The target is a universal stress protein from Actinomycetes, possibly a single domain of it; the family is widespread in bacteria and linked to survival under stress. The binder is a nanobody of 114 residues. Both chains are numbered sequentially.

Target sequence: MTVVVGYVPSSSGRAAVLAGIEQARAFDVPLVVVNTDSGRGAGATDGPALVEDTHLEVLRRTLDESGVRAEVRQEPRAEPAEALLDVAAEVRARCIVIGLRPRSMVSKLLLGSTAQQVLLHATCPVVVVKAEPETA

Starting binder: QVQLVESGGGLVQVGGSLRLSCVVSGSDFSKYSIGWYRQAPGKRREMVADIEYDDDIDYAGSVKGRFTISRDNAKKTSYLQMNNVKPEDTGVYYCRLDAFLPYWGQGTQVTVSS

Predicted complex (target, then binder):
């Protein structure tokens, strides 16, 4: 069994990775971090590789320092929810961990399309975490 | 080195308009969410608006309907259009790039006078 984390290069992705590490440690199981390159829809420039090395390097260092047995899977051009669900089925996931960004103080509990699809179709527990709000 | 530079701040009359810009260098801007925060004197920094990498937008309730956030990935720039400004909009406005570890600009002052 394996903990599966949905990763985006953001504070919510970091929260999901940290929570996934905690789950993997608690259950004494491996961790798989799924990275779907979503830059397709953002109009890629001649510089996408510059930042890719930076955030993936920090991610890998975080995983290495955690002491859990971890793997980063690159799933470029895959629909994020489909990639998470496919990896979860392949590794017989103990749980799927996903992050949500903080929403404004207006009480609007809308899930993004990836979170909705994972919750609708997952056959294992789903752990949803929020990034902490930014403070001054 | 990732750098964020805000511009467009200044003095504006109540009910007036102002447009802020944040230019980002040293990153793949298109992969990241970008947001605007503000800090009034003696207050903590607060979120004003955020636009995700997939163009999903969130506004603080106090600015919704008056402010508009946008992004131009080709220019690696975010804009905050401030309309119908109020005295409580006075403060230093910062842009923030939401990477694995966030990056902040130096800030630009906005002062709303009556």

The structures and the outcomes below are all computed: each verdict is a model's opinion of the interface, not a bench measurement.

The site on the target mixes several surfaces. Tyr7, Val58, Leu59 and Thr62 offer a mostly greasy patch with Arg14 beside it. Ser10 and Ser11 are small and polar. A flexible-looking, glycine-rich loop runs from Asp37 to Ala44, and Arg101 and Arg103 bring positive charge. The starting binder is the first template.

## Round 1: Y32F/F100L

The Y32F/F100L variant shows poorer predicted binding, by a plain margin, so the template stays. In the template, the binder's Tyr32 (CDR1) packs on target Pro9, and Phe100 (CDR3) packs on Tyr7, Arg14, Val58 and Leu59. The model gives no trustworthy placement for either new side chain. Leu100 is still greasy but has no aromatic ring, which may weaken its hold on the patch; the pair is not separated here.

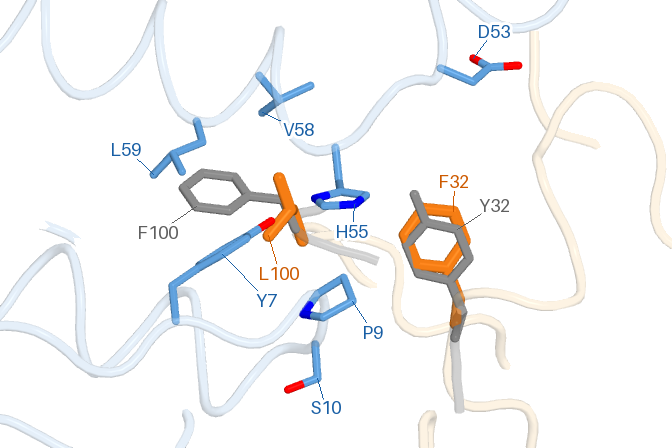
Close-up of Y32F and F100L, with the old side chains in gray, the new ones in orange and target residues, including Tyr7, Pro9, Val58 and Leu59, in blue. Here and below, any dashes link polar atoms that lie close in one sampled model; the text follows the consensus of the predictions, so the two can differ.

## Round 2: D98E/A99P

If the binder is given D98E/A99P, it will likely bind the target much worse. The template is kept. Both positions are in CDR3. Asp98 packs on Ser10, and its side chain hydrogen-bonds to Ser11 and to that residue's backbone; Ala99 pairs backbone to backbone with Ser11. Neither replacement gets a reliable pose. Glu keeps the charge but is longer, and Pro is stiffer, so the Ser11 contacts may not re-form.

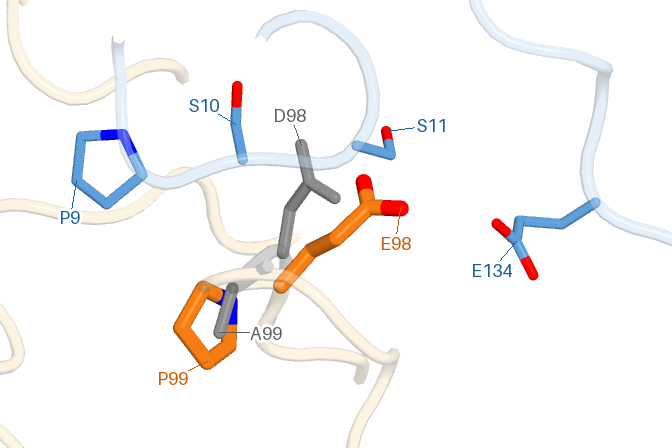
Close-up of D98E and A99P, laid onto the earlier design's pose, near target Ser10 and Ser11.

## Round 3: D28M/A99I/F100W

What D28M/A99I/F100W does, basically, is boost predicted binding, and clearly. This variant becomes the template. Trp100 keeps every contact of Phe100 and adds Thr62, perhaps because its aromatic surface is larger. Ile99 trades the backbone bond with Ser11 for loose contact with Pro9 and Ser10. Residue 28 (CDR1) has no steady contact before or after. The binder also shifts: Phe29 now packs on Thr54 and His55, and Lys31 on Pro9, while Tyr32 leaves Pro9 and Asp58 loses its hydrogen bonds to Ser104. The gain belongs to the set.

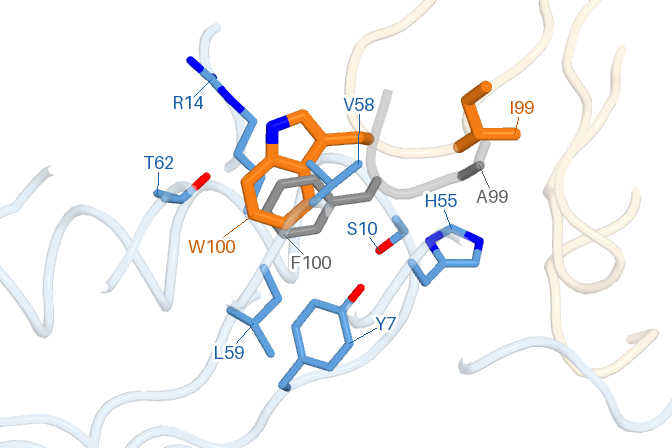
Close-up of A99I and F100W, with target Tyr7, Arg14, Val58, Leu59 and Thr62 among the residues drawn.

## Round 4: Y53W/D56L/I99V

With Y53W/D56L/I99V, the binder appears to bind the target about as tightly, so the template does not change. In CDR2, Trp53 packs on Val8 and Pro9 just as Tyr53 does, which fits one large aromatic ring standing in for another. Leu56 gives up Asp56's salt bridge with Arg101 but still packs on it. Val99 gains a backbone pairing with Ser10 and packs on His55. Elsewhere, Lys31 loses its salt bridge with Asp37, and Met47 its packing on Arg103.

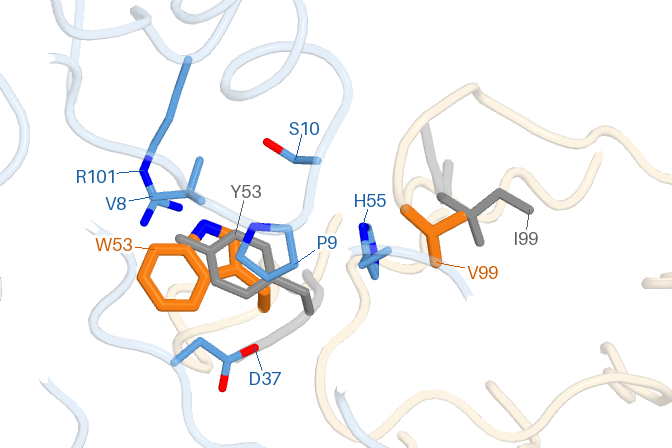
Close-up of Y53W and I99V, with target Val8, Pro9, Ser10 and His55 among the residues drawn.

## Round 5: D98E/W100F

Flag on D98E/W100F: possible affinity loss, and a large one by prediction. The template stands. Asp98 now packs on both Ser10 and Ser11 and keeps its two hydrogen bonds to Ser11; Trp100 covers Tyr7, Arg14, Val58, Leu59 and Thr62. The model cannot place either replacement with confidence. Phe100 served in the starting binder, so its smaller ring alone seems an unlikely cause of so large a drop, though the pair leaves this open.

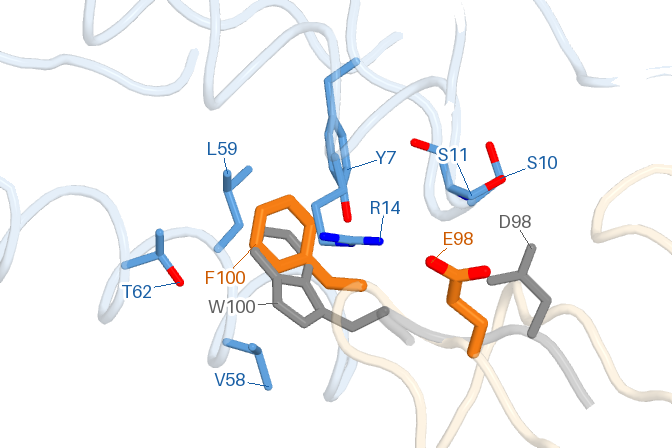
Close-up of D98E and W100F, with target Ser10, Ser11, Tyr7, Val58 and Leu59 among the residues drawn.

## Round 6: Y53D/D58S/R96K

Y53D/D58S/R96K renders the binder less potent at binding the target, as modelled, and the template is retained. Asp53 makes only loose contact with Pro9, Ala42 and Arg101, where Tyr53 packs on Val8 and Pro9; losing the ring probably costs packing. Ser58 hydrogen-bonds to Arg103, and Lys96 (CDR3) forms a salt bridge with Glu134. The pose moves, and these new polar contacts do not bring a better verdict.

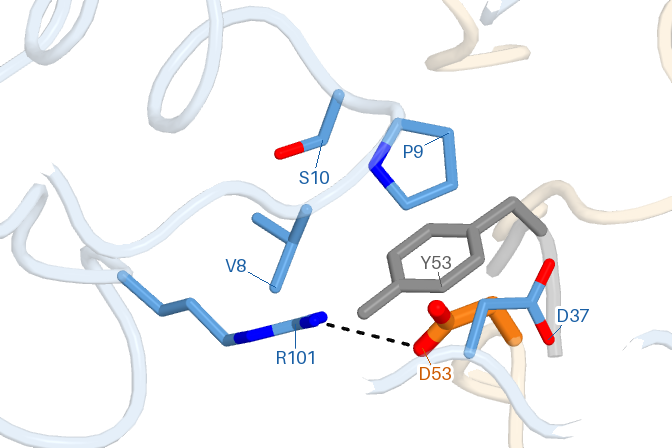
Close-up of Y53D, with target Val8, Pro9, Asp37 and Arg101 among the residues drawn.

## Round 7: F29L/S30A/D58E

The F29L/S30A/D58E variant shows essentially unchanged predicted binding. The template carries on as it is. In CDR1, Leu29 keeps His55 but swaps Thr54 for the target's Asp53, and it remains greasy, which may help it stand in for Phe. Ala30 moves from the edge of Val51 to that of Ala42 and Gly43. Glu58 forms salt bridges with Arg101 and Arg103, where Asp58 has only slight contact with Arg103 and Ser104. Tyr53 gains a backbone pairing with Ala42; Lys31 stops packing on Asp37.

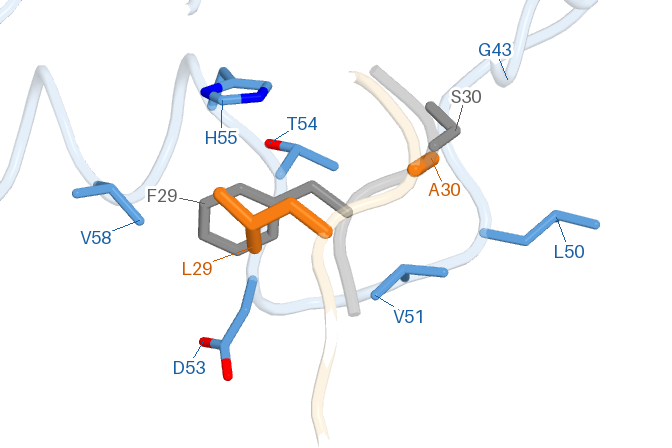
Close-up of F29L and S30A, with target Asp53, Thr54, His55 and Gly43 among the residues drawn.

## Round 8: Y53I/D98T

If the binder is given Y53I/D98T, it will likely bind the target far worse, so the template holds. Tyr53's packing on Val8 and Pro9 and Asp98's contacts with Ser10 and Ser11 are both at stake, and neither new side chain has a dependable position. Ile has no aromatic ring and Thr no negative charge; either loss could matter, and this round cannot divide the blame.

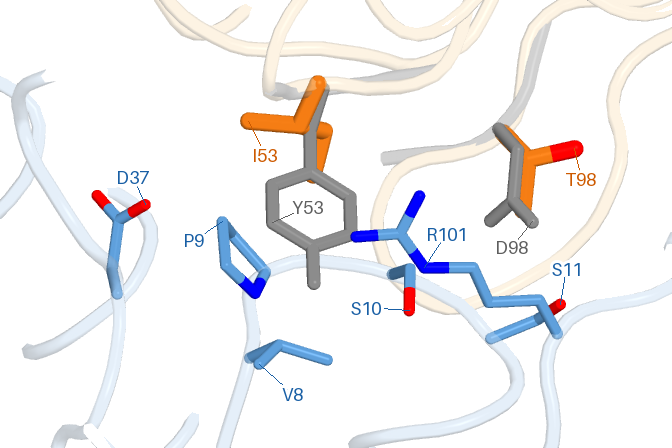
Close-up of Y53I and D98T, laid onto the earlier design's pose, near target Val8, Pro9, Ser10 and Ser11.

## Round 9: D98N/L101Y

What D98N/L101Y does, basically, is reduce predicted binding severely. The template remains. Asn98 is close to Asp in size but neutral, so the missing charge may hurt at Ser10 and Ser11. Leu101, also in CDR3, packs on Arg14 in the template. The model offers no firm placement for Asn98 or Tyr101, and the two effects stay tangled.

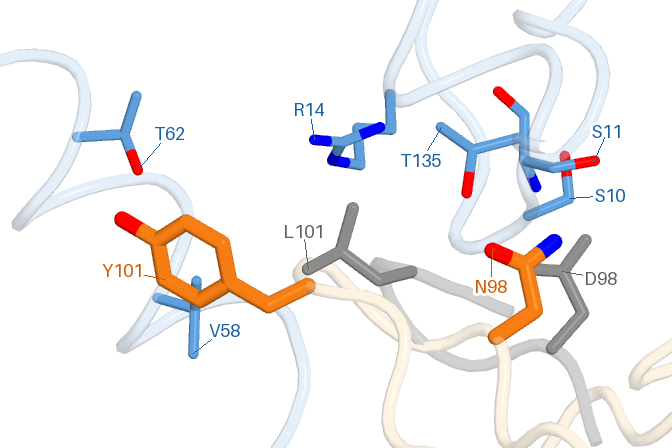
Close-up of D98N and L101Y, with target Ser10, Ser11 and Arg14 among the residues drawn.

## Round 10: Y53H/I99V

With Y53H/I99V, the binder appears to bind the target less tightly, in the model's view; the template is unchanged. His53 has no steady contact, while Tyr53 packs on Val8 and Pro9. His is aromatic but smaller and more polar, which may suit this spot poorly. Val99 pairs with Ser11 through the backbone. In the shifted pose Tyr32 reaches Pro9 and Trp100 reaches Val17, but Phe29 leaves Thr54 and His55, and Lys31 leaves Pro9.

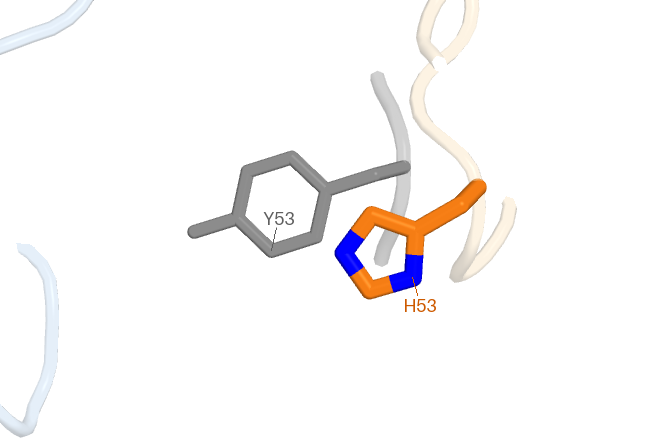
Close-up of Y53H, with the old binder laid onto the new pose and no target residue close enough to be drawn.

## Round 11: S30D/D58E/R96D

Flag on S30D/D58E/R96D: possible affinity loss, predicted to be large. The template goes on unaltered. All three original residues have only slight contacts: Ser30 with Val51, Asp58 with Arg103 and Ser104, Arg96 with Ser11. None of the replacements is placed with confidence. R96D reverses a charge, a possible source of trouble, but the contacts do not settle the cause.

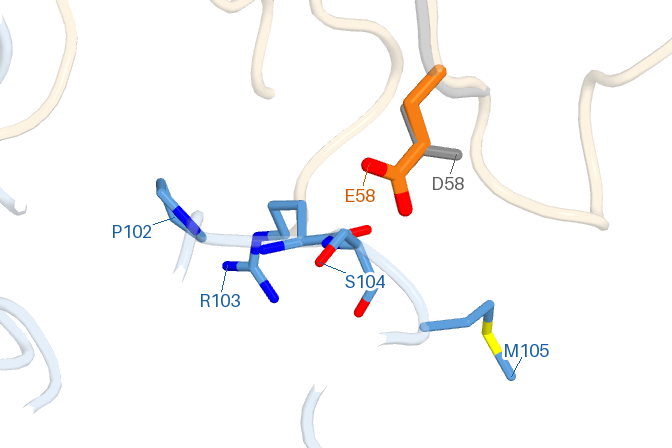
Close-up of D58E, laid onto the earlier design's pose, near target Arg103 and Ser104.

## Round 12: D98E/P102A

D98E/P102A renders the binder far less potent at binding the target, by prediction, and the template stays in place. Asp98's packing and hydrogen bonds at Ser10 and Ser11 have no reliable replacement in Glu98. Pro102, at the end of CDR3, only grazes Ser11, and Ala102 is not confidently placed either. Glu's extra length is again a plausible problem, though P102A is not tested apart from it.

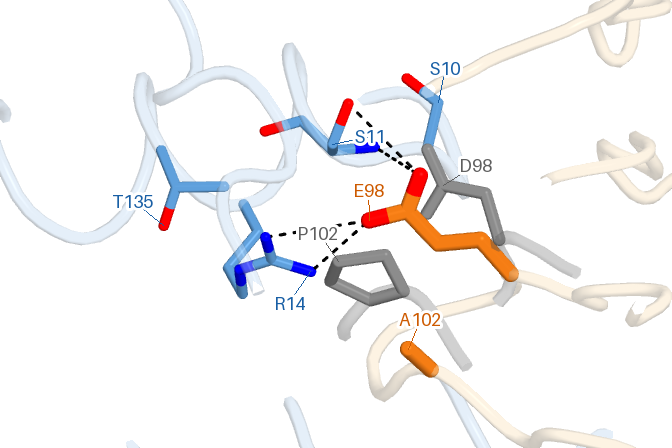
Close-up of D98E and P102A, with target Ser10, Ser11 and Arg14 among the residues drawn.

## Round 13: K31R/L101Y

The K31R/L101Y variant shows better predicted binding, by a clear step, and becomes the template. Arg31 keeps the salt bridge with Asp37 and the packing on Pro9, adds packing on Gly39 and His55, and hydrogen-bonds to the backbones of Arg40 and Ala42. Arg has more hydrogen-bonding groups than Lys, which may explain its wider reach. Tyr101 packs on Arg14 as Leu101 did. Met47 gains Ser104, and Tyr53 gains Asp37 and a backbone pairing with Ala42. Credit is shared, but L101Y is evidently tolerated here, which shifts suspicion in round 9 toward D98N.

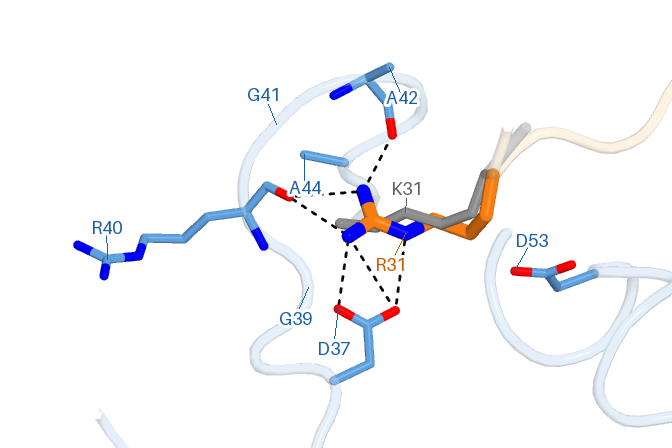
Close-up of K31R, with target Asp37, Gly39, Arg40 and Ala42 among the residues drawn.

## Round 14: F29S/D98E/P102A

If the binder is given F29S/D98E/P102A, it will likely bind the target much worse, so the template persists. Phe29 packs on Thr54, His55 and Val58; Ser29 instead hydrogen-bonds to the target's Asp53, and its small polar side chain probably cannot replace that greasy packing. Glu98 keeps only slight contact with Ser11, without Asp98's hydrogen bonds. Ala102 sits loosely by Glu134, the pose shifts, and Met47 loses Ser104.

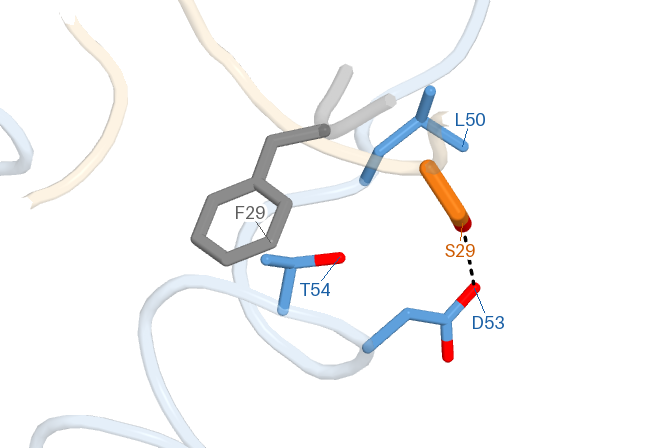
Close-up of F29S, with the old binder laid onto the new pose, near target Asp53 and Thr54.

## Round 15: E52N/D55R

What E52N/D55R does, basically, is reduce predicted binding by a large margin; the template is not replaced. Both positions are in CDR2. Glu52 packs on Arg101 and forms a salt bridge with it, whereas neutral Asn52 cannot keep that charge pairing and has only slight contact. Arg55 loosely touches Ala42 in place of Asp55's packing on Gly41. The pose moves: Arg31 pairs with the target's Asp53 but leaves Pro9, Tyr32 packs on Pro9 and His55, and Phe29 loses Thr54 and His55.

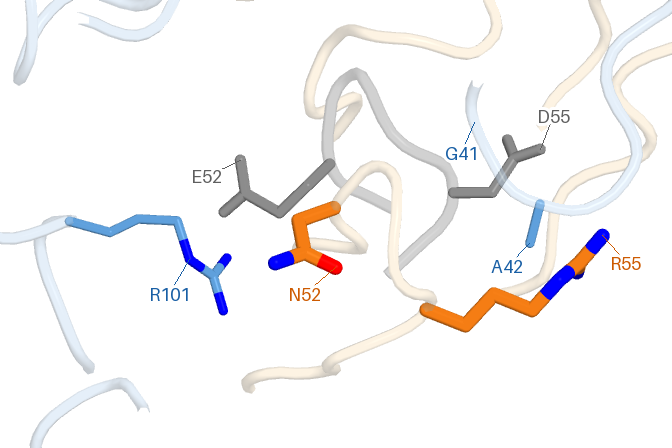
Close-up of E52N and D55R, near target Gly41, Ala42 and Arg101.

## Where the template ends up

The overall best is the round 13 variant, carrying D28M, K31R, A99I, F100W and L101Y. It is predicted to bind far better than the starting binder, with moderate confidence in its interface.

Final binder: QVQLVESGGGLVQVGGSLRLSCVVSGSMFSRYSIGWYRQAPGKRREMVADIEYDDDIDYAGSVKGRFTISRDNAKKTSYLQMNNVKPEDTGVYYCRLDIWYPYWGQGTQVTVSS

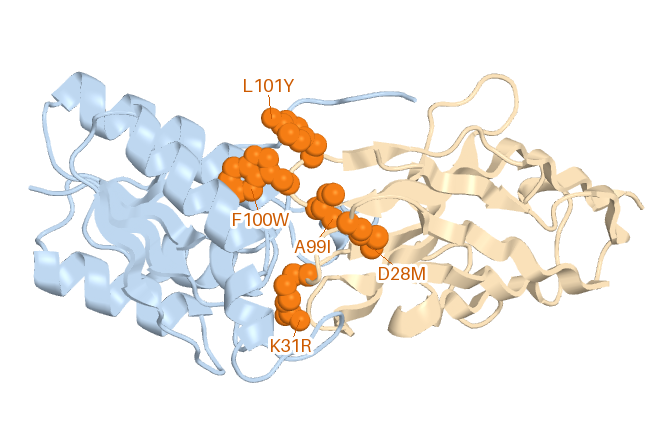
The whole final complex, with the target in pale blue, the binder in pale orange and the side chains that differ from the start as orange spheres.

## What this target wants from a binder

The predictions favor a broad aromatic at position 100, ideally Trp, against Tyr7, Val58, Leu59 and Arg14. They favor keeping Asp98 at Ser10 and Ser11: Glu, Asn and Thr all appear in much weaker designs, though always with other edits.

At position 53, a large aromatic suits Val8 and Pro9. Trp looks tolerated; Asp, His and Ile accompany losses. Position 29 seems to want a greasy side chain near His55, with Leu a workable stand-in for Phe and Ser a risk.

Charge matters too. Arg31 suits Asp37 and the neighboring loop, and Glu52 suits Arg101, so losing that negative charge looks unwise. Asp56 also pairs with Arg101, yet Leu there comes at no clear cost. Position 101 accepts Tyr beside Arg14, and position 99 accepts Ile or Val. Pro99, Asp96 and Arg55 are best avoided on present evidence, but each was tried only once and in company.